Side-chain swaps in a minibinder against a DUF3299 protein

The target is a DUF3299 domain-containing protein from Bacteroidota.

Target sequence: MKKLLVILFISLVSNPVMAQKVVPWELLAVPYSTTPDGLYEPQFPSYLDPYELQEVVLQGYLVPVDVEGSQYALSRYAFSSCFFCGNAAPNTVVELVFKERPDALITDQFVVVRGLLVLNKKDPYRLFFILKNVEFAG

Starting binder sequence: SIYFSRYIYYRIIMLLFALYVNTPEAYELYKKYNKRLEEVKGNPIAENKVGEEFKKEGQELVEKIKAQQ

Here is the predicted structure of the unmutated complex.
């Protein structure tokens, strides 16, 4: 009996019981409108509610926002293939806030990340989707 | 519901352009437009105008470089 309880305790402690919610880009392809001035207005359909403020796994191309490497985004598409002919919709990029930022500037590298998904309903100068406490998952 | 600016998209495009084109002219174009974009932050119409001007000048620079190869 004691051996069974110890085995169950060790299994519970050492078991990676993280329910991985892998979110494909198709789920992030929310409808949005564009004003005559070129501003975006996203809709966040209710099918996203189970993912809001939950840990999710995303994959895509890591791109920096600043030269210091303090801000990154994750892109559905590689920007290196065409900077000016990519009509990347605003729902094809996710803002990343790393738990510990990368040591070196990373550009257009395909990565797998996990973090807390935020649906940005408040700040017009951030992306539609923000992933917080980001770590590499690959 | 709120209206989202293109500010952060222009910042991403400008930085990646400089890093990948990697010429003195591309770096000077980045510095010029990074400054101009920051000067108009908070004005979505002005931000979009600056960003579209960057795209035009950046595309012209890339075409010039290709023509020299």
């Amino acid at each position: 009996m004691k051996k069974l309880l110890v085995i169950l305790f060790i299994s519970l402690v050492s078991n990676p019981v993280m329910a991985q919610k892998v979110v494909p880009w198709e789920l992030l392809a929310v409808p949005y409108s564009t004003t005559p001035d070129g501003l975006y207005e996203p809709q966040f359909p209710s099918y996203l509610d189970p993912y809001e403020l939950q840990e999710v796994v995303l994959q895509g191309y890591l791109v920096p926002v600043d030269v210091e490497g303090s801000q990154y985004a994750l892109s559905r598409y590689a920007f290196s293939s065409c900077f000016f002919c990519g009509n990347a919709a605003p729902n094809t990029v996710v803002e990343l806030v790393f738990k510990e930022r990368p040591d070196a500037l990373i550009t257009d590298q395909f990565v797998v990340v996990r973090g807390l998904l935020v649906l940005n309903k408040k700040d017009p100068y951030r992306l539609f989707f923000i992933l917080k406490n980001v770590e590499f998952a690959g | 519901s709120i209206y989202f600016s293109r500010y952060i998209y222009y910042r991403i495009i400008m930085l990646l352009f400089a890093l990948y084109v990697n010429t003195p002219e591309a770096y000077e174009l980045y510095k010029k437009y990074n400054k101009r974009l920051e000067e108009v932050k908070g004005n979505p119409i002005a931000e979009n105008k600056v960003g579209e001007e960057f795209k035009k000048e950046g595309q012209e620079l890339v075409e010039k470089i290709k023509a020299q190869q």

Every structure and binding outcome described here is computed, not measured.

What happens if the binder takes Leu16→Phe and Glu47→Lys together? Leu16, in the first helix, rests against the target's Val63, Pro64, Phe79 and Phe83, while Glu47, in the third, touches the target's Tyr125. Predicted affinity decreases sharply, and no reliable bound arrangement emerges. The ring may crowd the hydrophobic patch, or the charge reversal may be unfavorable.

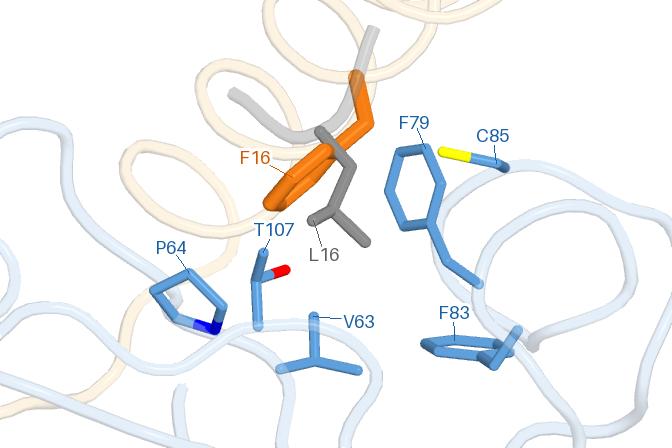
Leu16→Phe near target Val63, Pro64, Phe79 and Phe83, with the old side chain gray, the new one orange and target residues blue. Only one of the repeated predictions is pictured each time, with dashes for its possible hydrogen bonds; some don't hold up in repeat predictions, and the text doesn't count them.

How would Ser1→Tyr, Ile2→Ser, Arg11→Phe and Phe17→Arg fare? In the binder's opening loop, Ser1 hydrogen-bonds to target Glu41, and Ile2 touches target Lys122 and Pro124. In its first helix, Arg11 meets target Val65, and Phe17 meets target Phe84. The result is a large decrease in predicted affinity. The mutant cannot be placed with confidence, and no single swap can be blamed.

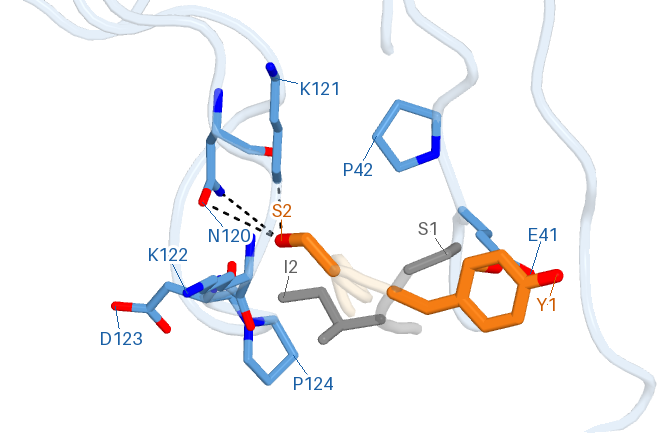
Ile2→Ser and Ser1→Tyr beside target Glu41, Lys122 and Pro124.

What about changing only the opening loop, with Ser1→Phe and Ser5→Gln? Ser1 bonds to target Glu41, while Ser5 touches target Tyr125 and shares a backbone hydrogen bond with target Pro124. Predicted affinity decreases steeply, leaving the docking uncertain. Perhaps the larger side chains disturb how the loop lies.

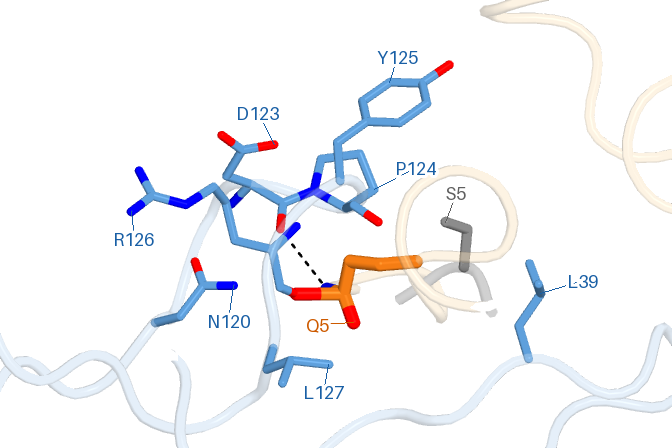
Ser5→Gln near target Leu39, Pro124 and Tyr125.

What follows from Ile2→Gln and Arg11→Val, which alter contacts with the target's Lys122 and Pro124 and with its Val65, respectively? This mutant shows a large decrease in predicted affinity and has no dependable pose. Weaker nonpolar packing in the loop or the missing arginine could be responsible.

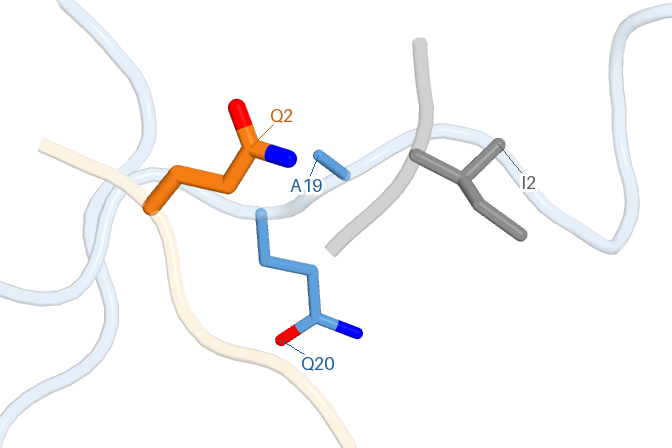
Ile2→Gln with target Ala19 and Gln20, the parent binder overlaid on the new pose.

Suppose Ser5→Met, Arg11→His, Leu16→His and Phe17→Asp come together: which way does the prediction move? Ser5 lies against target Pro124 and Tyr125, and the helix residues cover a target surface including Val63, Val65, Phe79 and Phe84. Predicted affinity decreases greatly, with no convincing complex. Polar groups facing that greasy surface are a plausible cause.

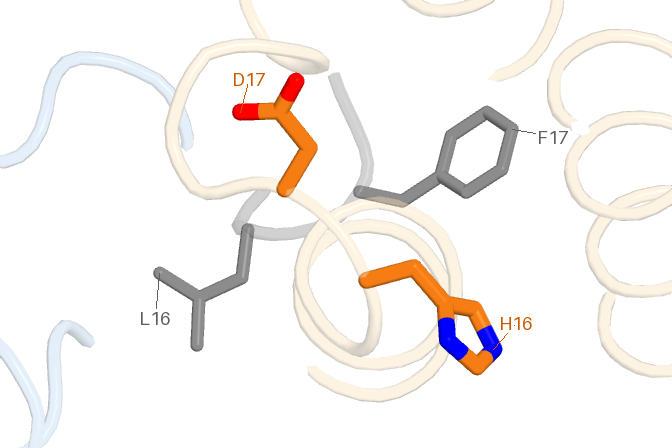
Leu16→His and Phe17→Asp, the parent binder overlaid on the new pose.

Does Ile2→Val matter, when it removes just one carbon from the side chain touching target Lys122 and Pro124? It does: predicted affinity decreases sharply, and the binder's placement becomes uncertain. The contacts do not explain so large an effect.

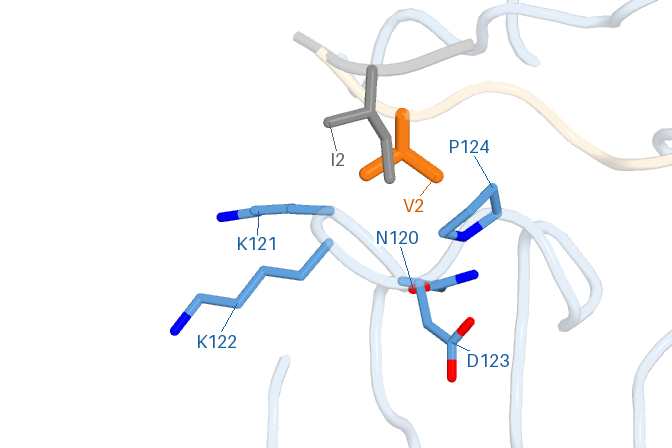
Ile2→Val beside the target loop from Asn120 to Pro124.

What would you expect from Leu15→Pro with Lys55→Glu? Leu15, in the first helix, lies on target Pro64, Asp66 and Val67, and Lys55, in the third, touches target Phe84. A large decrease in predicted affinity follows, without a trustworthy pose. Proline lacks the backbone hydrogen a helix needs and is the likelier culprit, though the charge reversal may contribute.

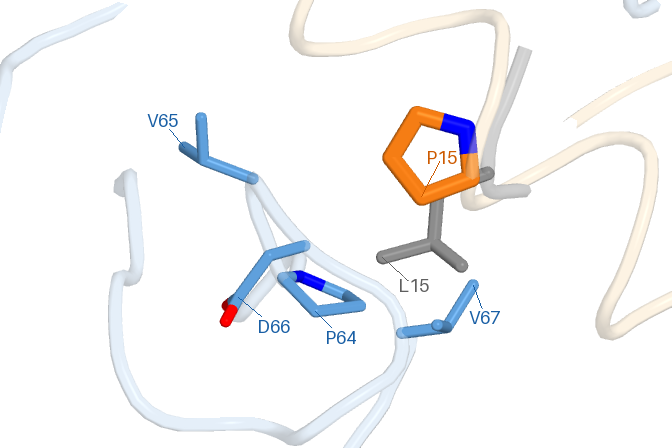
Leu15→Pro beside target Pro64, Val65, Asp66 and Val67.

How does the first helix respond to Leu16→Met and Tyr20→Leu? Leu16 contacts target Val63, Pro64, Phe79 and Phe83, and Tyr20 contacts target Ser80, Phe83 and Asp108. Predicted affinity increases, and this mutant replaces the starting design as the parent sequence. Met16 keeps most of leucine's partners but trades target Phe83 for Asp108. Leu20 settles on target Phe79 and Ser80, and the binder's Leu19 now reaches target Thr107. Flexible methionine and a smaller neighbor may fit this patch better, but the credit belongs to the pair.

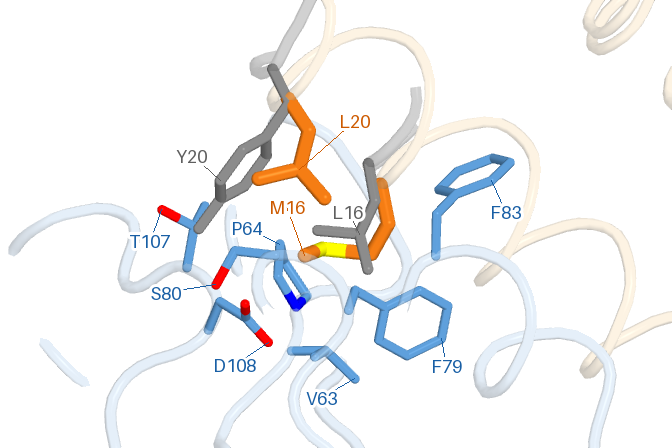
Leu16→Met and Tyr20→Leu near target Val63, Phe79, Ser80, Phe83 and Asp108.

The binder's Arg11 leans on a hydrophobic residue, target Val65, so what does Arg11→Ile do on its own? Predicted affinity decreases greatly, and no clear binding mode remains. Arginine may offer a useful combination of a long nonpolar stem and a water-friendly tip, although the Val65 contact alone does not account for the loss.

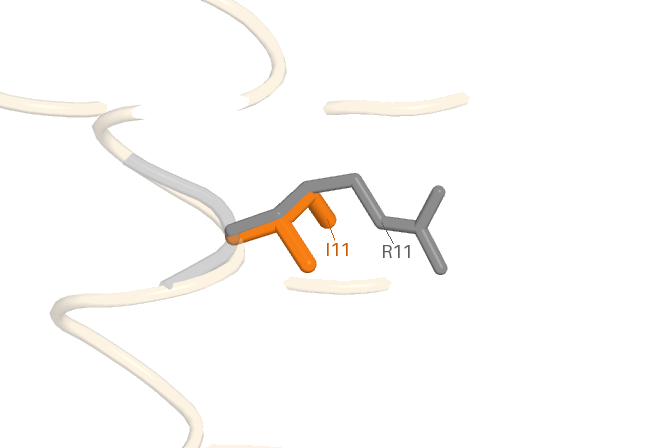
Arg11→Ile, the parent binder overlaid on the new pose.

And Arg6→Met, in the opening loop? Arg6 lies against target Gly38 and Tyr40, hydrogen-bonding to the glycine's backbone and to the tyrosine. The decrease in predicted affinity is large. Met6 still touches target Tyr40 but makes neither bond, and the binder's Tyr7 loses contact with target Tyr125. This position seems to need arginine's polar end as well as its length.

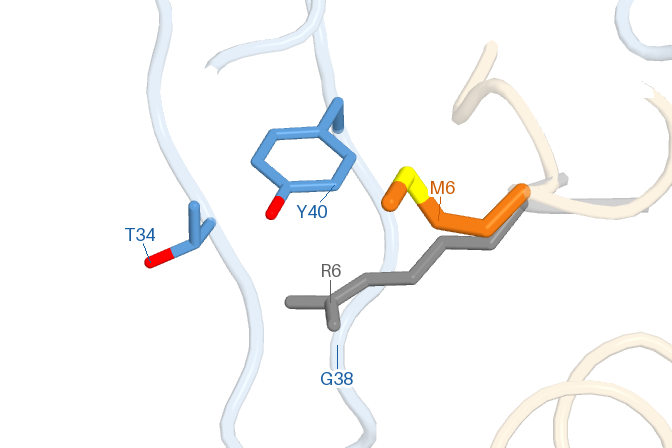
Arg6→Met near target Thr34, Gly38 and Tyr40.

What if Ile2→Asp and Ile8→Arg bring in charges? In the parent sequence, Ile2 lies along the target loop from Lys121 to Pro124, and Ile8, in the first helix, touches target Glu95 and Leu127. Predicted affinity decreases steeply, and the pose is unresolved. Opposite charges are available nearby, but they may not repay the lost hydrophobic packing.

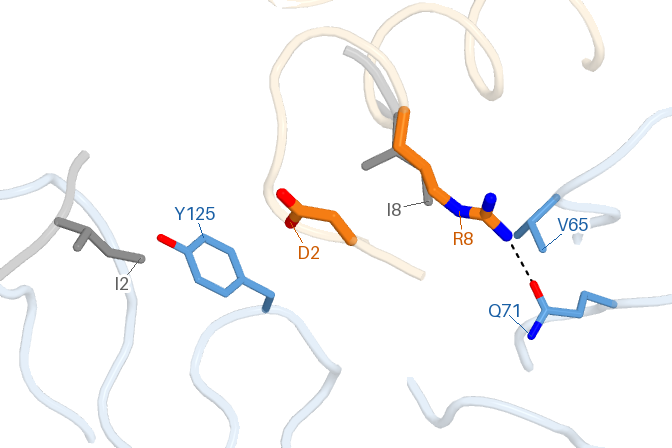
Ile8→Arg and Ile2→Asp with target Val65, Gln71 and Tyr125, the parent binder overlaid on the new pose.

Over in the binder's second helix, Tyr30 rests on target Val67; what comes of Tyr30→Asp? The mutant suffers a large decrease in predicted affinity and cannot be docked reliably. A short, charged side chain probably cannot cover the valine as the ring does, and it may also weaken the helix.

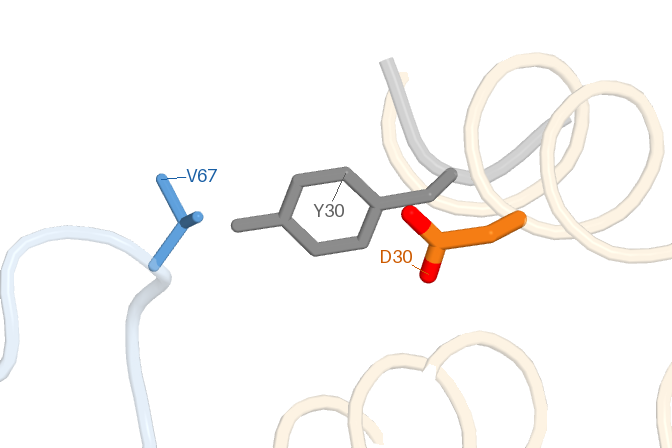
Tyr30→Asp beside target Val67.

How does a broad aromatic ring do at the contact with target Val65, through Arg11→Trp? Predicted affinity decreases sharply, with no credible placement. Isoleucine gives the same result, which suggests that hydrophobicity, compact or bulky, does not replace what arginine supplies.

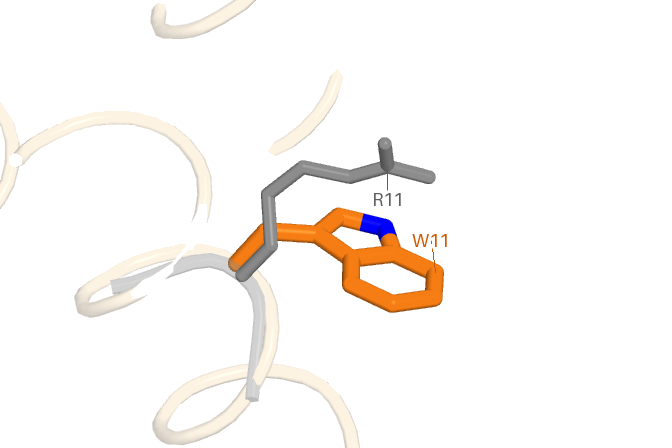
Arg11→Trp, the parent binder overlaid on the new pose.

Where do Tyr3→Phe, Leu15→Lys, Leu19→Val and Lys55→Thr lead? Tyr3, in the opening loop, sits on target Thr35, Leu39 and Glu41. Leu15 spans target Pro64 through Val67, Leu19 meets target Leu105 and Thr107, and Lys55 only grazes target Asn87. They lead to a large decrease in predicted affinity and an ill-defined complex. Lysine on a mostly nonpolar stretch is one suspect, but the swaps are not separated.

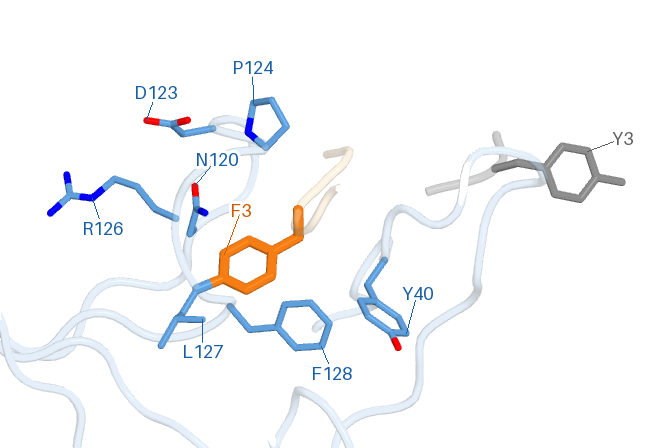
Tyr3→Phe with target Tyr40, Pro124 and Phe128, the parent binder overlaid on the new pose.

What is the effect of Tyr9→Leu in the first helix? Tyr9 touches target Asn87 and hydrogen-bonds to the target backbone at Gly86, Asn87 and Ala88. Here predicted affinity increases, and the swap joins the parent sequence. Leu9 gives up those bonds and nestles among target Tyr40, Ala88, Pro90, Val93 and Leu127, while the binder's Ile13 gains contact with target Ala88. Filling this nonpolar pocket appears to be worth more than hydrogen bonds that water could also provide.

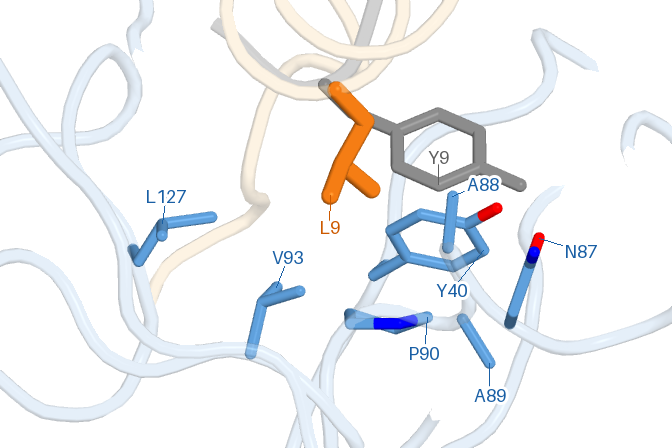
Tyr9→Leu among target Tyr40, Asn87, Ala88, Pro90, Val93 and Leu127.

How do Ile2→Pro, Phe4→Ile, Ser5→Val and Ile13→Glu work out together? Ile2 follows target Lys121 through Pro124, and Phe4 touches target Tyr40, Pro42, Asn120, Pro124, Leu127 and Phe128. Ser5 meets target Pro124 and Tyr125, and Ile13, in the first helix, touches target Ala88. The answer is an increase in predicted affinity, so this mutant becomes the parent sequence.

Pro2 contacts target Lys121 and Lys122, Ile4 contacts target Pro42, Pro124 and Phe128, and Val5 contacts target Leu39, Pro124 and Tyr125. Backbone hydrogen bonds from binder positions 4 and 5 to target Tyr40 and Pro124 persist. Glu13 bonds to the backbone of target Ala88, as does the binder's Arg6, which leaves target Gly38. A stiffer loop and the new polar contacts may both help, though no swap can claim the gain alone.

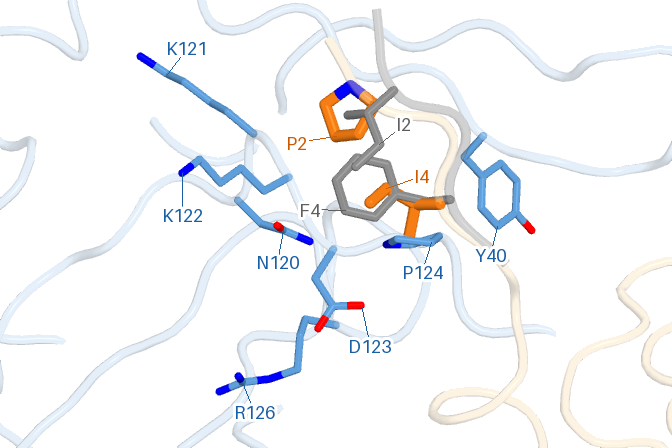
Phe4→Ile and Ile2→Pro near target Tyr40, Lys121, Lys122 and Pro124.

What if Ile4→Phe puts the ring back against target Pro42, Pro124 and Phe128? Predicted affinity is essentially unchanged, and the parent sequence keeps Ile4. Phe4 holds those contacts and the backbone bond to target Tyr40 and adds target Asn120, while the binder's Val5 loses its packing against target Pro124. Either hydrophobic side chain seems adequate here.

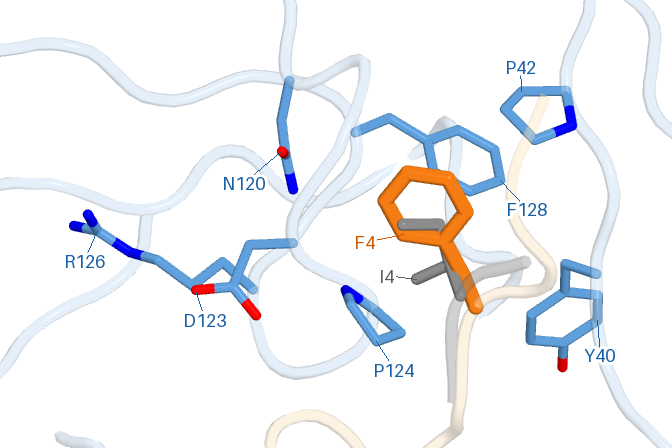
Ile4→Phe among target Tyr40, Pro42, Asn120, Pro124 and Phe128.

With the binder's Pro2 lying against target Lys121 and Lys122, what does Pro2→Lys bring? It leaves predicted affinity about level, so proline stays. Lys2 forms a salt bridge with target Glu41 instead, while the binder's Ser1 loses a hydrogen bond to the backbone of target Pro42. The gains and losses may simply cancel.

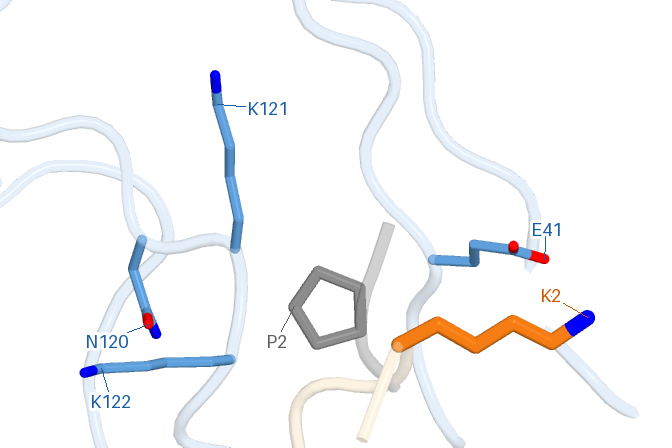
Pro2→Lys near target Glu41, Lys121 and Lys122.

What do Leu9→Phe and Glu47→Leu do as a pair? Leu9 sits against target Pro90, Val93 and Leu127, and Glu47 touches and hydrogen-bonds to target Tyr125. Predicted affinity decreases greatly, and the binder shifts on the target. Phe9 contacts target Ala88, Ala89, Pro90 and Val93 but not Leu127, and Leu47 finds no lasting partner. The ring may be too large for the pocket, the lost bond may matter, or both.

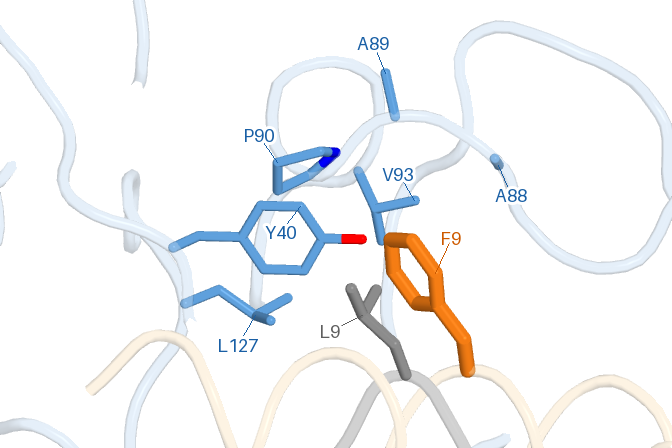
Leu9→Phe among target Ala88, Ala89, Pro90, Val93 and Leu127.

The best design overall carries Ile2→Pro, Phe4→Ile, Ser5→Val, Tyr9→Leu, Ile13→Glu, Leu16→Met and Tyr20→Leu. Its predicted affinity is far above that of the starting binder, and its interface is modelled with confidence.

Final binder sequence: SPYIVRYILYRIEMLMFALLVNTPEAYELYKKYNKRLEEVKGNPIAENKVGEEFKKEGQELVEKIKAQQ

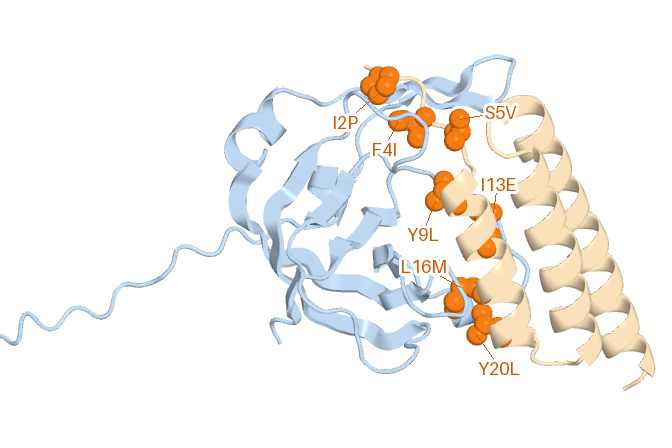
The whole final complex, with the target pale blue, the binder pale orange and side chains that differ from the start as orange spheres.

So what does this target want from a binder? The predictions favor an opening loop whose backbone pairs with target Tyr40 and Pro124, with isoleucine or phenylalanine at binder position 4. In the final setting, that loop carries valine at 5 and accepts proline or lysine at 2. Along the first helix, they favor nonaromatic hydrophobic side chains: leucine at 9 for the pocket at target Pro90, Val93 and Leu127, and methionine at 16 paired with leucine at 20 around target Phe79.

They also favor keeping the binder's Arg6 for hydrogen bonding, and its Arg11 and Tyr30 over target Val65 and Val67. Support for the binder's Ile8, Glu13, Leu15 and Glu47 is less direct, since each changes only alongside other swaps. The predictions argue against trading either arginine for a hydrophobic residue and, more tentatively, against rings at binder positions 9 and 16, proline within the first helix, and new charges where the helices cover nonpolar parts of the target.